# Designing a minibinder for nucleoside triphosphate pyrophosphatase

The target is a nucleoside triphosphate pyrophosphatase from Pseudomonadota.

Target sequence: MAYVARVTALKLDAAVARMKRRGLAPAPVLCSDTTVALGRIILGKPGDASEARHMLQALSGKTHRVLTAVAVQAGRKRRQALSDSRVRFSTLTPSRIRAYVDTGEPLGKAGAYGVQGRAATFIERISGSYSGIMGLPVFETAALLREVGFNC

Starting binder: VELLEYEFDEEEEEDEEEVEKYRKLYREKRELLRELLKGQKVKVVPIFSSSFSSLSSHSDSFVFVLRRRPQ

In silico complex, binder last:
Amino acid sequence: MAYVARVTALKLDAAVARMKRRGLAPAPVLCSDTTVALGRIILGKPGDASEARHMLQALSGKTHRVLTAVAVQAGRKRRQALSDSRVRFSTLTPSRIRAYVDTGEPLGKAGAYGVQGRAATFIERISGSYSGIMGLPVFETAALLREVGFNC
Amino acid sequence: VELLEYEFDEEEEEDEEEVEKYRKLYREKRELLRELLKGQKVKVVPIFSSSFSSLSSHSDSFVFVLRRRPQ
């Protein structure tokens, strides 16, 4: 909850500082940050196939949360929003987990899966925002962009 | 000074495989933003940085600059 929003704000600050340090013309900056949580455990990005299999085994047959914070800064305006979704996985056999991990899709993705790919065959139910689970919640993003002067 | 297609914050050597991995991860999100801003003459420029990774080793992060284009 507040943790994800705080991390997003820190990344926004870093990006703005980078632009200033490089002498680039000022421009609005948008940042998003997606976290996958199973109960109290945050599932990060797997470093290898073994870690990906462990994460998917932990998610098997359970409902987990996907939290995406989005923040925008334009001039002195800074706005943020949170997308909070729940995803239920079917029970996954070890062979299905291995087959999915072998596709390479889990690499670089929190929770070892991407909602738009083959992992959609694992998902029994989504409650919340599909685009939030993807990592850029379009409803919230459009609202923030309107607040800083874009026509969306 | 012109904005690059992507930037790294540090002088780390990045192999082609690593750069392409970031491009793939950003592609879908960049396209969603481009669609939202369609018709407004705005270029969506991703920023890649290893410092963003250290701030959120447990999460997926994406950073974009929204650059208005001249008429």

Every structure and binding change described here is a computed prediction, not a measurement.

## The pairing strand and its neighbors

Is L3E+F62L+F64G+V65F expected to bind less well than the starting design?

Yes, weaker binding is predicted. Binder positions 62 and 64 keep their backbone hydrogen bonds to target Ser32 and Leu30, and the binder's Phe65 reaches beyond target Met19 to Leu24 and Val29. Glycine is a poor strand former, so F64G may outweigh that extra packing, though four simultaneous mutations leave the cause open.

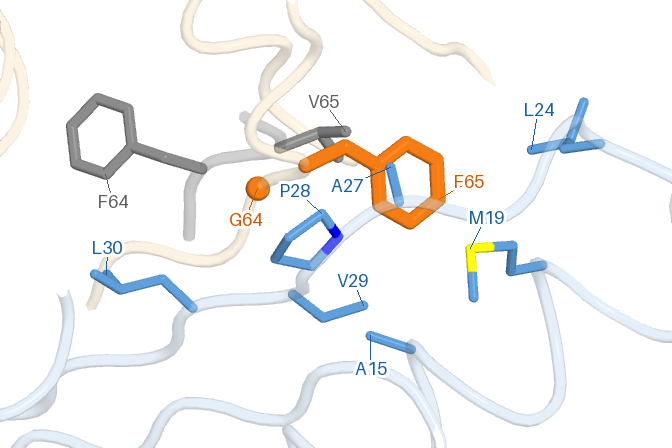
V65F and F64G near target Met19, Leu24, Val29 and Leu30, with old side chains gray, new ones orange and target residues blue. Throughout, dashed lines are the polar contacts of just the one model drawn; the discussion ignores those that don't recur across predictions.

What does V65Y do to binding?

It is predicted to strengthen binding. The binder's Val65 touches only target Met19, whereas tyrosine also covers Leu24 and Ala27 and hydrogen-bonds to the Ala25 backbone. A large ring with a polar tip appears to suit this hydrophobic patch edged by free backbone groups. The mutation is carried forward.

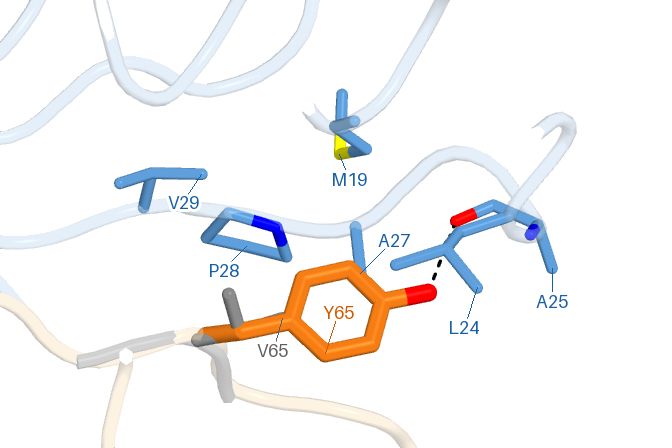
V65Y near target Met19, Leu24, Ala25 and Ala27.

How does F8Y+D9E+S59T+Y65V fare against the best design so far?

It fares worse in the prediction. Returning binder position 65 to valine undoes the previous round's gain, and the binder's loop loses salt bridges from Glu7 and Glu10 to target Arg18 and Arg22. The binder's Thr59 adds packing against target Tyr3 and Thr34, apparently too little to compensate.

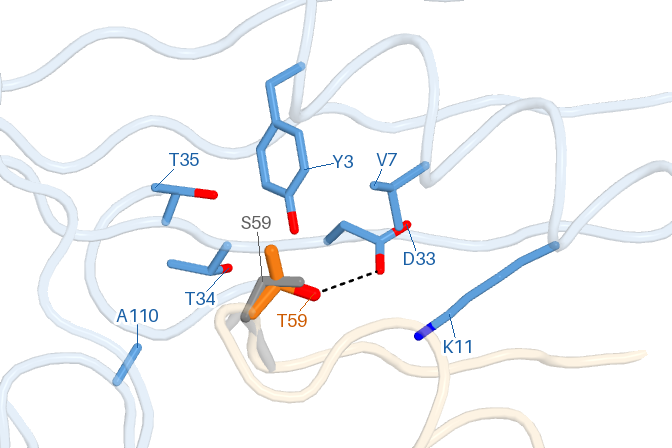
S59T near target Tyr3, Asp33 and Thr34.

Is weaker binding predicted for E28N+K29R+L36M+Y65F?

Yes, much weaker binding is expected. Phenylalanine at binder position 65 still packs against the target but lacks the hydroxyl for a hydrogen bond. The binder's Arg29 also drops lysine's bond to the target's Met134 backbone. These polar losses may matter more than the new contacts of binder Asn28 and Met36 with target Gln116 and Ala142, respectively.

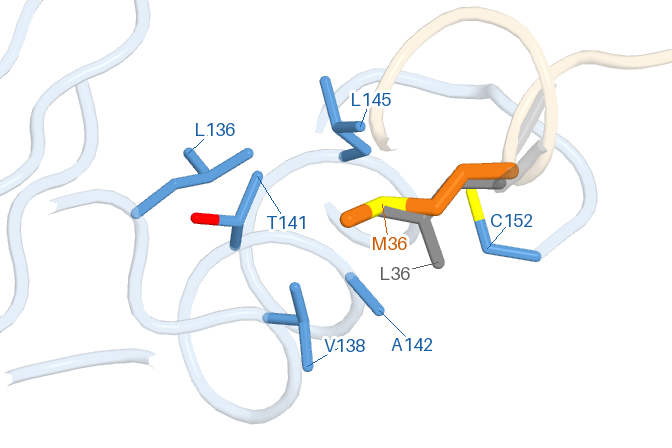
L36M near target Val138, Thr141 and Ala142.

What is the effect of K29P+F52L+S59T+L66I?

Predicted binding improves, and all four mutations are kept. The binder's Thr59 retains serine's hydrogen bonds to target Asp33 and Lys45 while adding packing on Tyr3, Asp33 and Thr34. Isoleucine, a good strand former, maintains binder position 66's pairing with target Pro28. Binder Pro29 and Leu52 touch less than their predecessors. Threonine is a plausible contributor, but it also appears in a losing round, and no mutation here is tested alone.

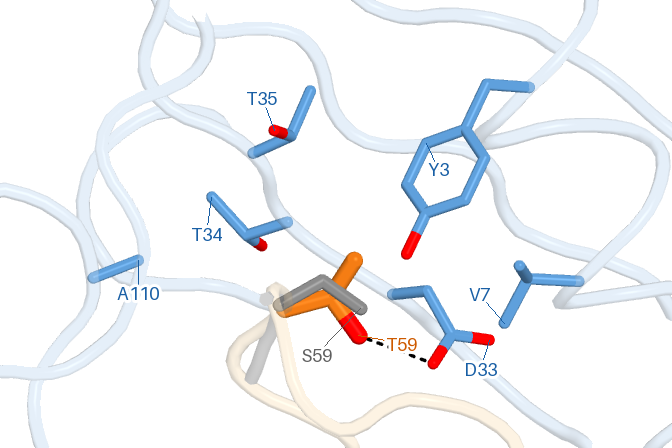
S59T beside target Tyr3, Asp33, Thr34 and Thr35.

How does F62H compare with the best design so far?

It is predicted to fare about equally and is not kept. Histidine at binder position 62 gives up packing on target Gly135 but preserves the backbone pairing with Ser32. That pairing seems to count for more than the identity of the ring.

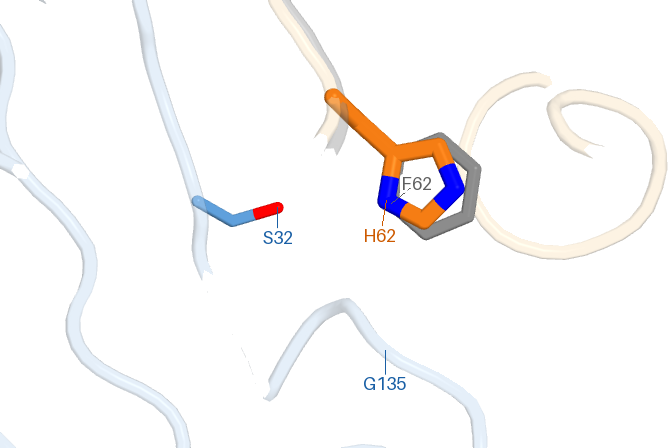
F62H near target Ser32 and Gly135.

## The acidic loop and the target's C-terminal patch

Is E7K+E10D+L37E+Y65E predicted to bind less well than the best design so far?

Yes, the prediction is far worse, and no reliable bound arrangement emerges. Beforehand, binder Leu37 rests on target Leu145 and Phe150, and binder Tyr65 on Met19, Leu24 and Val29. Glutamates would put charge on both hydrophobic patches, while lysine at binder position 7 would face target Arg18 and Arg22. Any of these could be damaging.

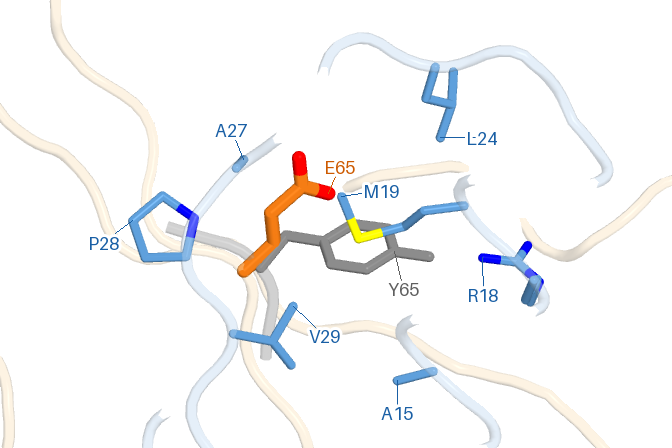
Y65E near target Arg18, Met19, Leu24 and Val29.

What does Q40N do to binding?

Nothing notable; predicted binding holds steady. The shorter amide at binder position 40 still packs against target Phe150 and Asn151 and hydrogen-bonds to the latter's backbone. Either length appears to serve, and glutamine stays in place.

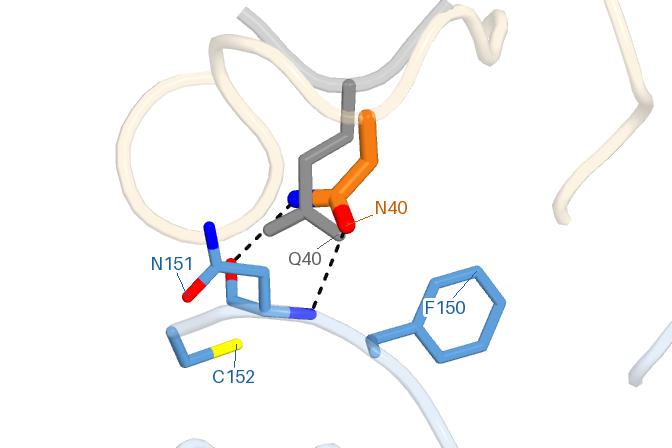
Q40N near target Phe150 and Asn151.

## The strand's flanks

How does P29A+Q40T+L55F+V63K fare against the best design so far?

It is expected to fare worse. The binder's Thr40 loses the hydrogen bond to target Asn151 that both amides make, and its Phe55 loses leucine's contact with target Lys11. Binder Lys63 still touches target Cys31 but brings a positive charge near Lys11, which may be unfavorable. The only gain at a mutated position is binder Ala29 packing on target Leu136.

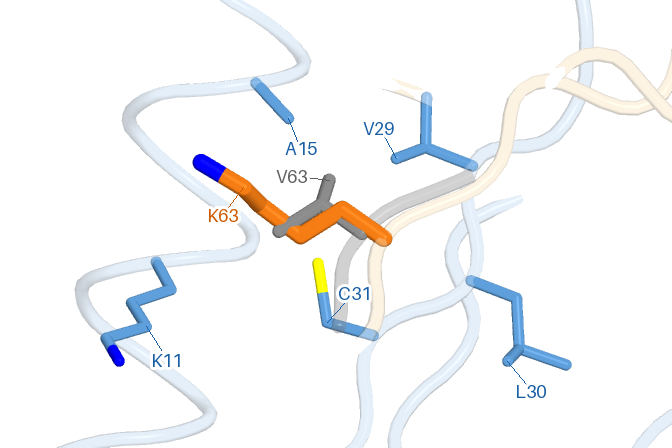
V63K near target Lys11, Ala15 and Cys31.

Is Q40N+S56W+V63R+F64L expected to weaken binding?

Yes, the predicted result is far worse, with no dependable placement of the binder. Q40N is neutral alone, so suspicion falls on the others. Tryptophan may not fit where binder Ser56 grazes target Lys11 and Asp33, and arginine replaces the compact Val63 that rests on target Cys31. Both positive residues tried at position 63 occur in losing variants, though neither appears alone.

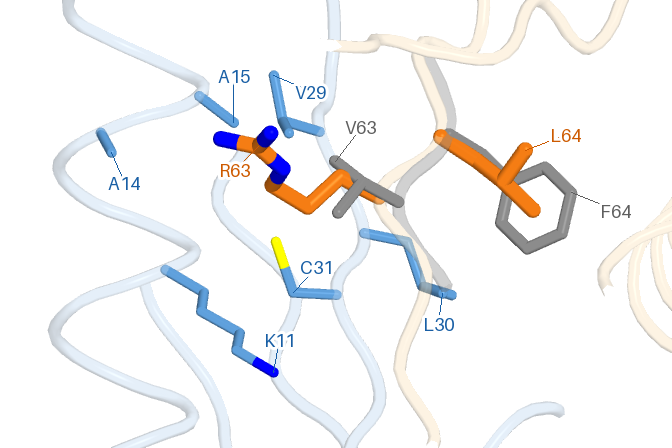
V63R and F64L near target Lys11, Leu30 and Cys31.

What happens to binding with S61G?

Little changes in the prediction, and serine is retained. Glycine at binder position 61 forfeits hydrogen bonds to target Lys11 and Asp33, yet pays no clear penalty. Polar contacts often gain little over bonding with water, which may be the case here.

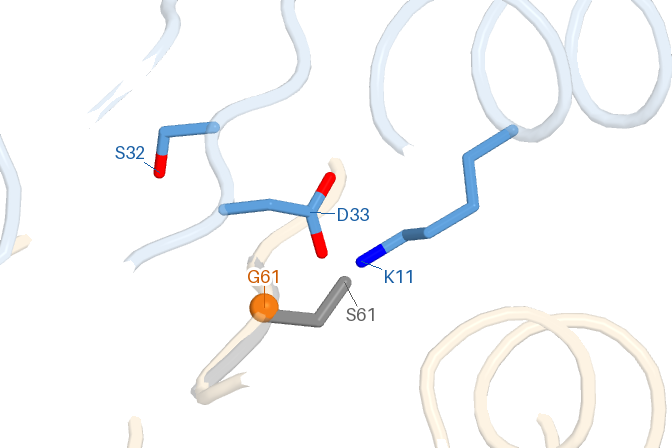
S61G near target Lys11, Ser32 and Asp33.

How does F8Y+E10D+T59V+F64Y compare with the best design so far?

It is predicted to fare far worse. Valine resembles the binder's Thr59 in shape but has no hydroxyl, so the hydrogen bond to target Asp33 disappears. The shorter binder Asp10 loses glutamate's salt bridges to target Arg21 and Arg22, and binder Tyr8 no longer holds Arg18. These losses probably outweigh the new packing of binder Tyr64 on target Leu30.

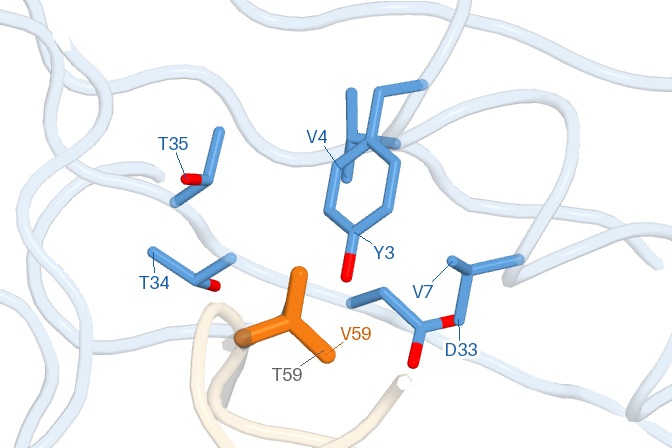
T59V near target Tyr3, Asp33 and Thr34.

## The long helix and the hydrophobic face

Would E7K+E10T+L32Y+L33F be expected to bind less well than the best design so far?

Yes, far weaker binding is predicted. Binder positions 7 and 10 lose all their salt bridges to target Arg18, Arg21 and Arg22, although binder Asp9 picks one up. On the helix, binder Tyr32 trades target Leu136 for Met134, and binder Phe33 packs on Leu30, Leu136 and Thr141. The lost charge pairing is a likely cause, but the bulkier rings may contribute.

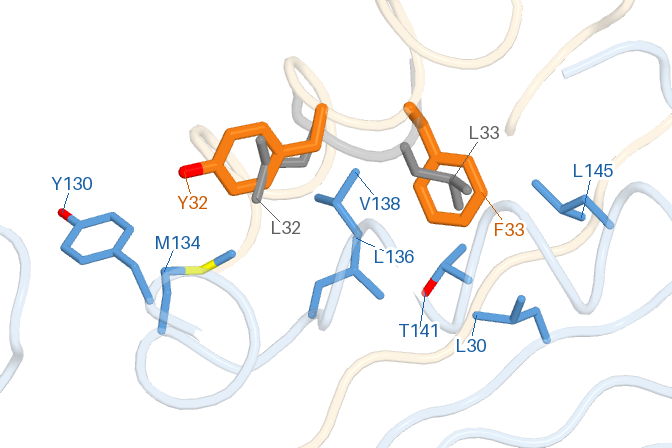
L32Y and L33F near target Leu30, Met134, Leu136 and Thr141.

What does D9E+L37F+L52V+I66F do to binding?

It greatly weakens predicted binding. Binder Phe37 and Phe66 both press on target Leu145 and Phe150, while binder Leu32 and Leu36 lose touch with target Leu136 and Val138, respectively. Two rings on one patch may push the helix out of place. That is only an inference, since the mutated residues themselves keep or add contacts.

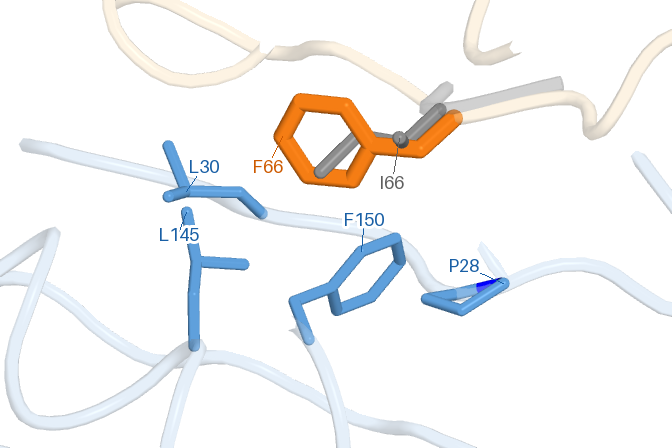
I66F near target Pro28, Leu30, Leu145 and Phe150.

How does V42R fare against the best design so far?

The two are predicted to bind about equally, so valine remains. The binder's Val42 only brushes target Phe150, whereas arginine packs against it. The added contact brings no clear benefit, suggesting that this position is peripheral.

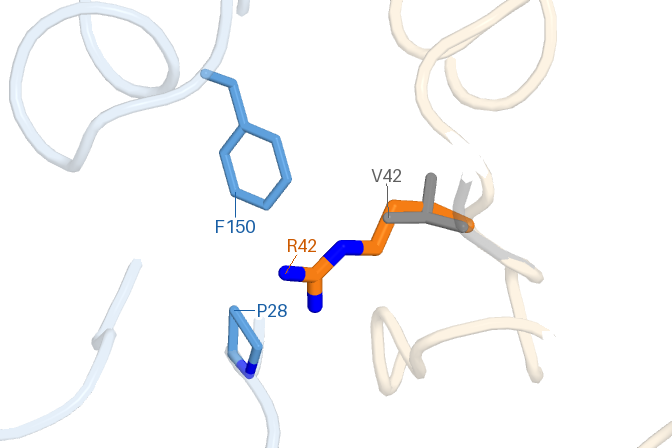
V42R near target Pro28 and Phe150.

## Around target Arg18 and the loop entering the strand

Is I47T+L55V+S57T+F62D expected to bind less well than the best design so far?

Yes, binding is predicted to be much weaker. Binder Thr47 swaps packing on target Arg18 for a hydrogen bond, and binder Glu7 loses its salt bridges. Binder Val55 falls away from target Lys11. Binder Asp62 still pairs with target Ser32 but leaves Gly135, and a charged poor strand former may be less acceptable there than histidine. A new backbone bond from binder Thr57 to target Lys45 does not rescue the variant.

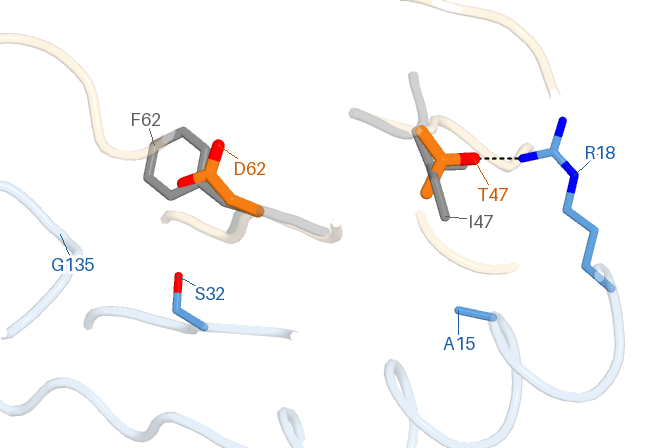
F62D and I47T near target Arg18, Ser32 and Gly135.

What is the effect of E11D+Q40N+I47V+H58G?

It strengthens predicted binding, and all four mutations are kept. Binder Asp11 makes no lasting contact, while binder Asn40 and Val47 preserve their predecessors' contacts. Glycine replaces a binder histidine that only skims target Tyr3, Ile42 and Gly44, perhaps easing the turn into the strand. Binder Tyr65 also gains packing and a backbone hydrogen bond at target Ala15. The contacts do not clearly explain the improvement.

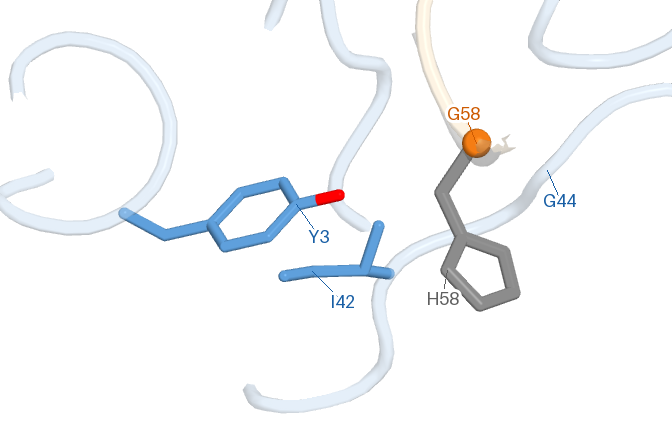
H58G near target Tyr3, Ile42 and Gly44.

## What the target wants

The best design overall carries E11D+K29P+Q40N+I47V+F52L+H58G+S59T+V65Y+L66I. It is predicted to bind far better than the start, with a confidently modelled interface.

Final binder: VELLEYEFDEDEEEDEEEVEKYRKLYREPRELLRELLKGNKVKVVPVFSSSLSSLSSGTDSFVFYIRRRPQ

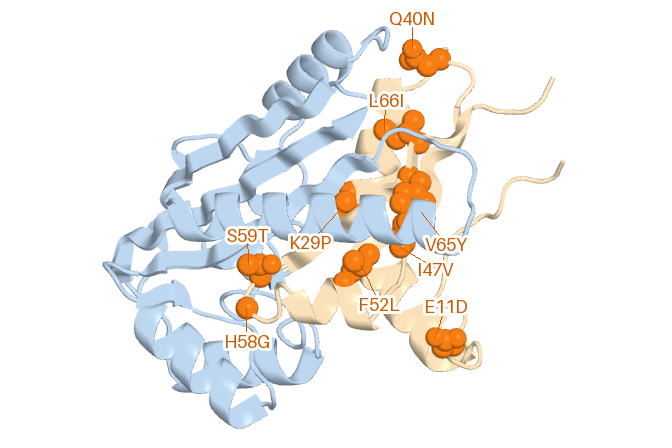
The final complex, with the target pale blue, the binder pale orange and side chains that differ from the start as orange spheres.

The predictions favor a binder strand whose positions 60, 62, 64 and 66 pair with the backbone of target Thr34, Ser32, Leu30 and Pro28. Tyrosine at binder position 65, packing on target Met19, Leu24 and Val29 and offering a hydrogen bond, is the only gain shown by a single mutation.

The other preferences rest on combined mutations and are less certain. The predictions favor threonine at binder position 59 for target Asp33, a compact hydrophobic residue at 63, and glutamates at 7 and 10 facing the target's arginines. They also favor leucines at binder positions 32, 33, 36 and 37 against the hydrophobic face around target Leu136, Val138 and Leu145, an amide at 40, and aliphatic residues at 47, 52 and 55. Binder positions 42 and 61 appear tolerant.

The predictions argue against shortening or reversing the loop's acidic side chains, placing charge on hydrophobic patches, and crowding the helix interface with aromatic rings.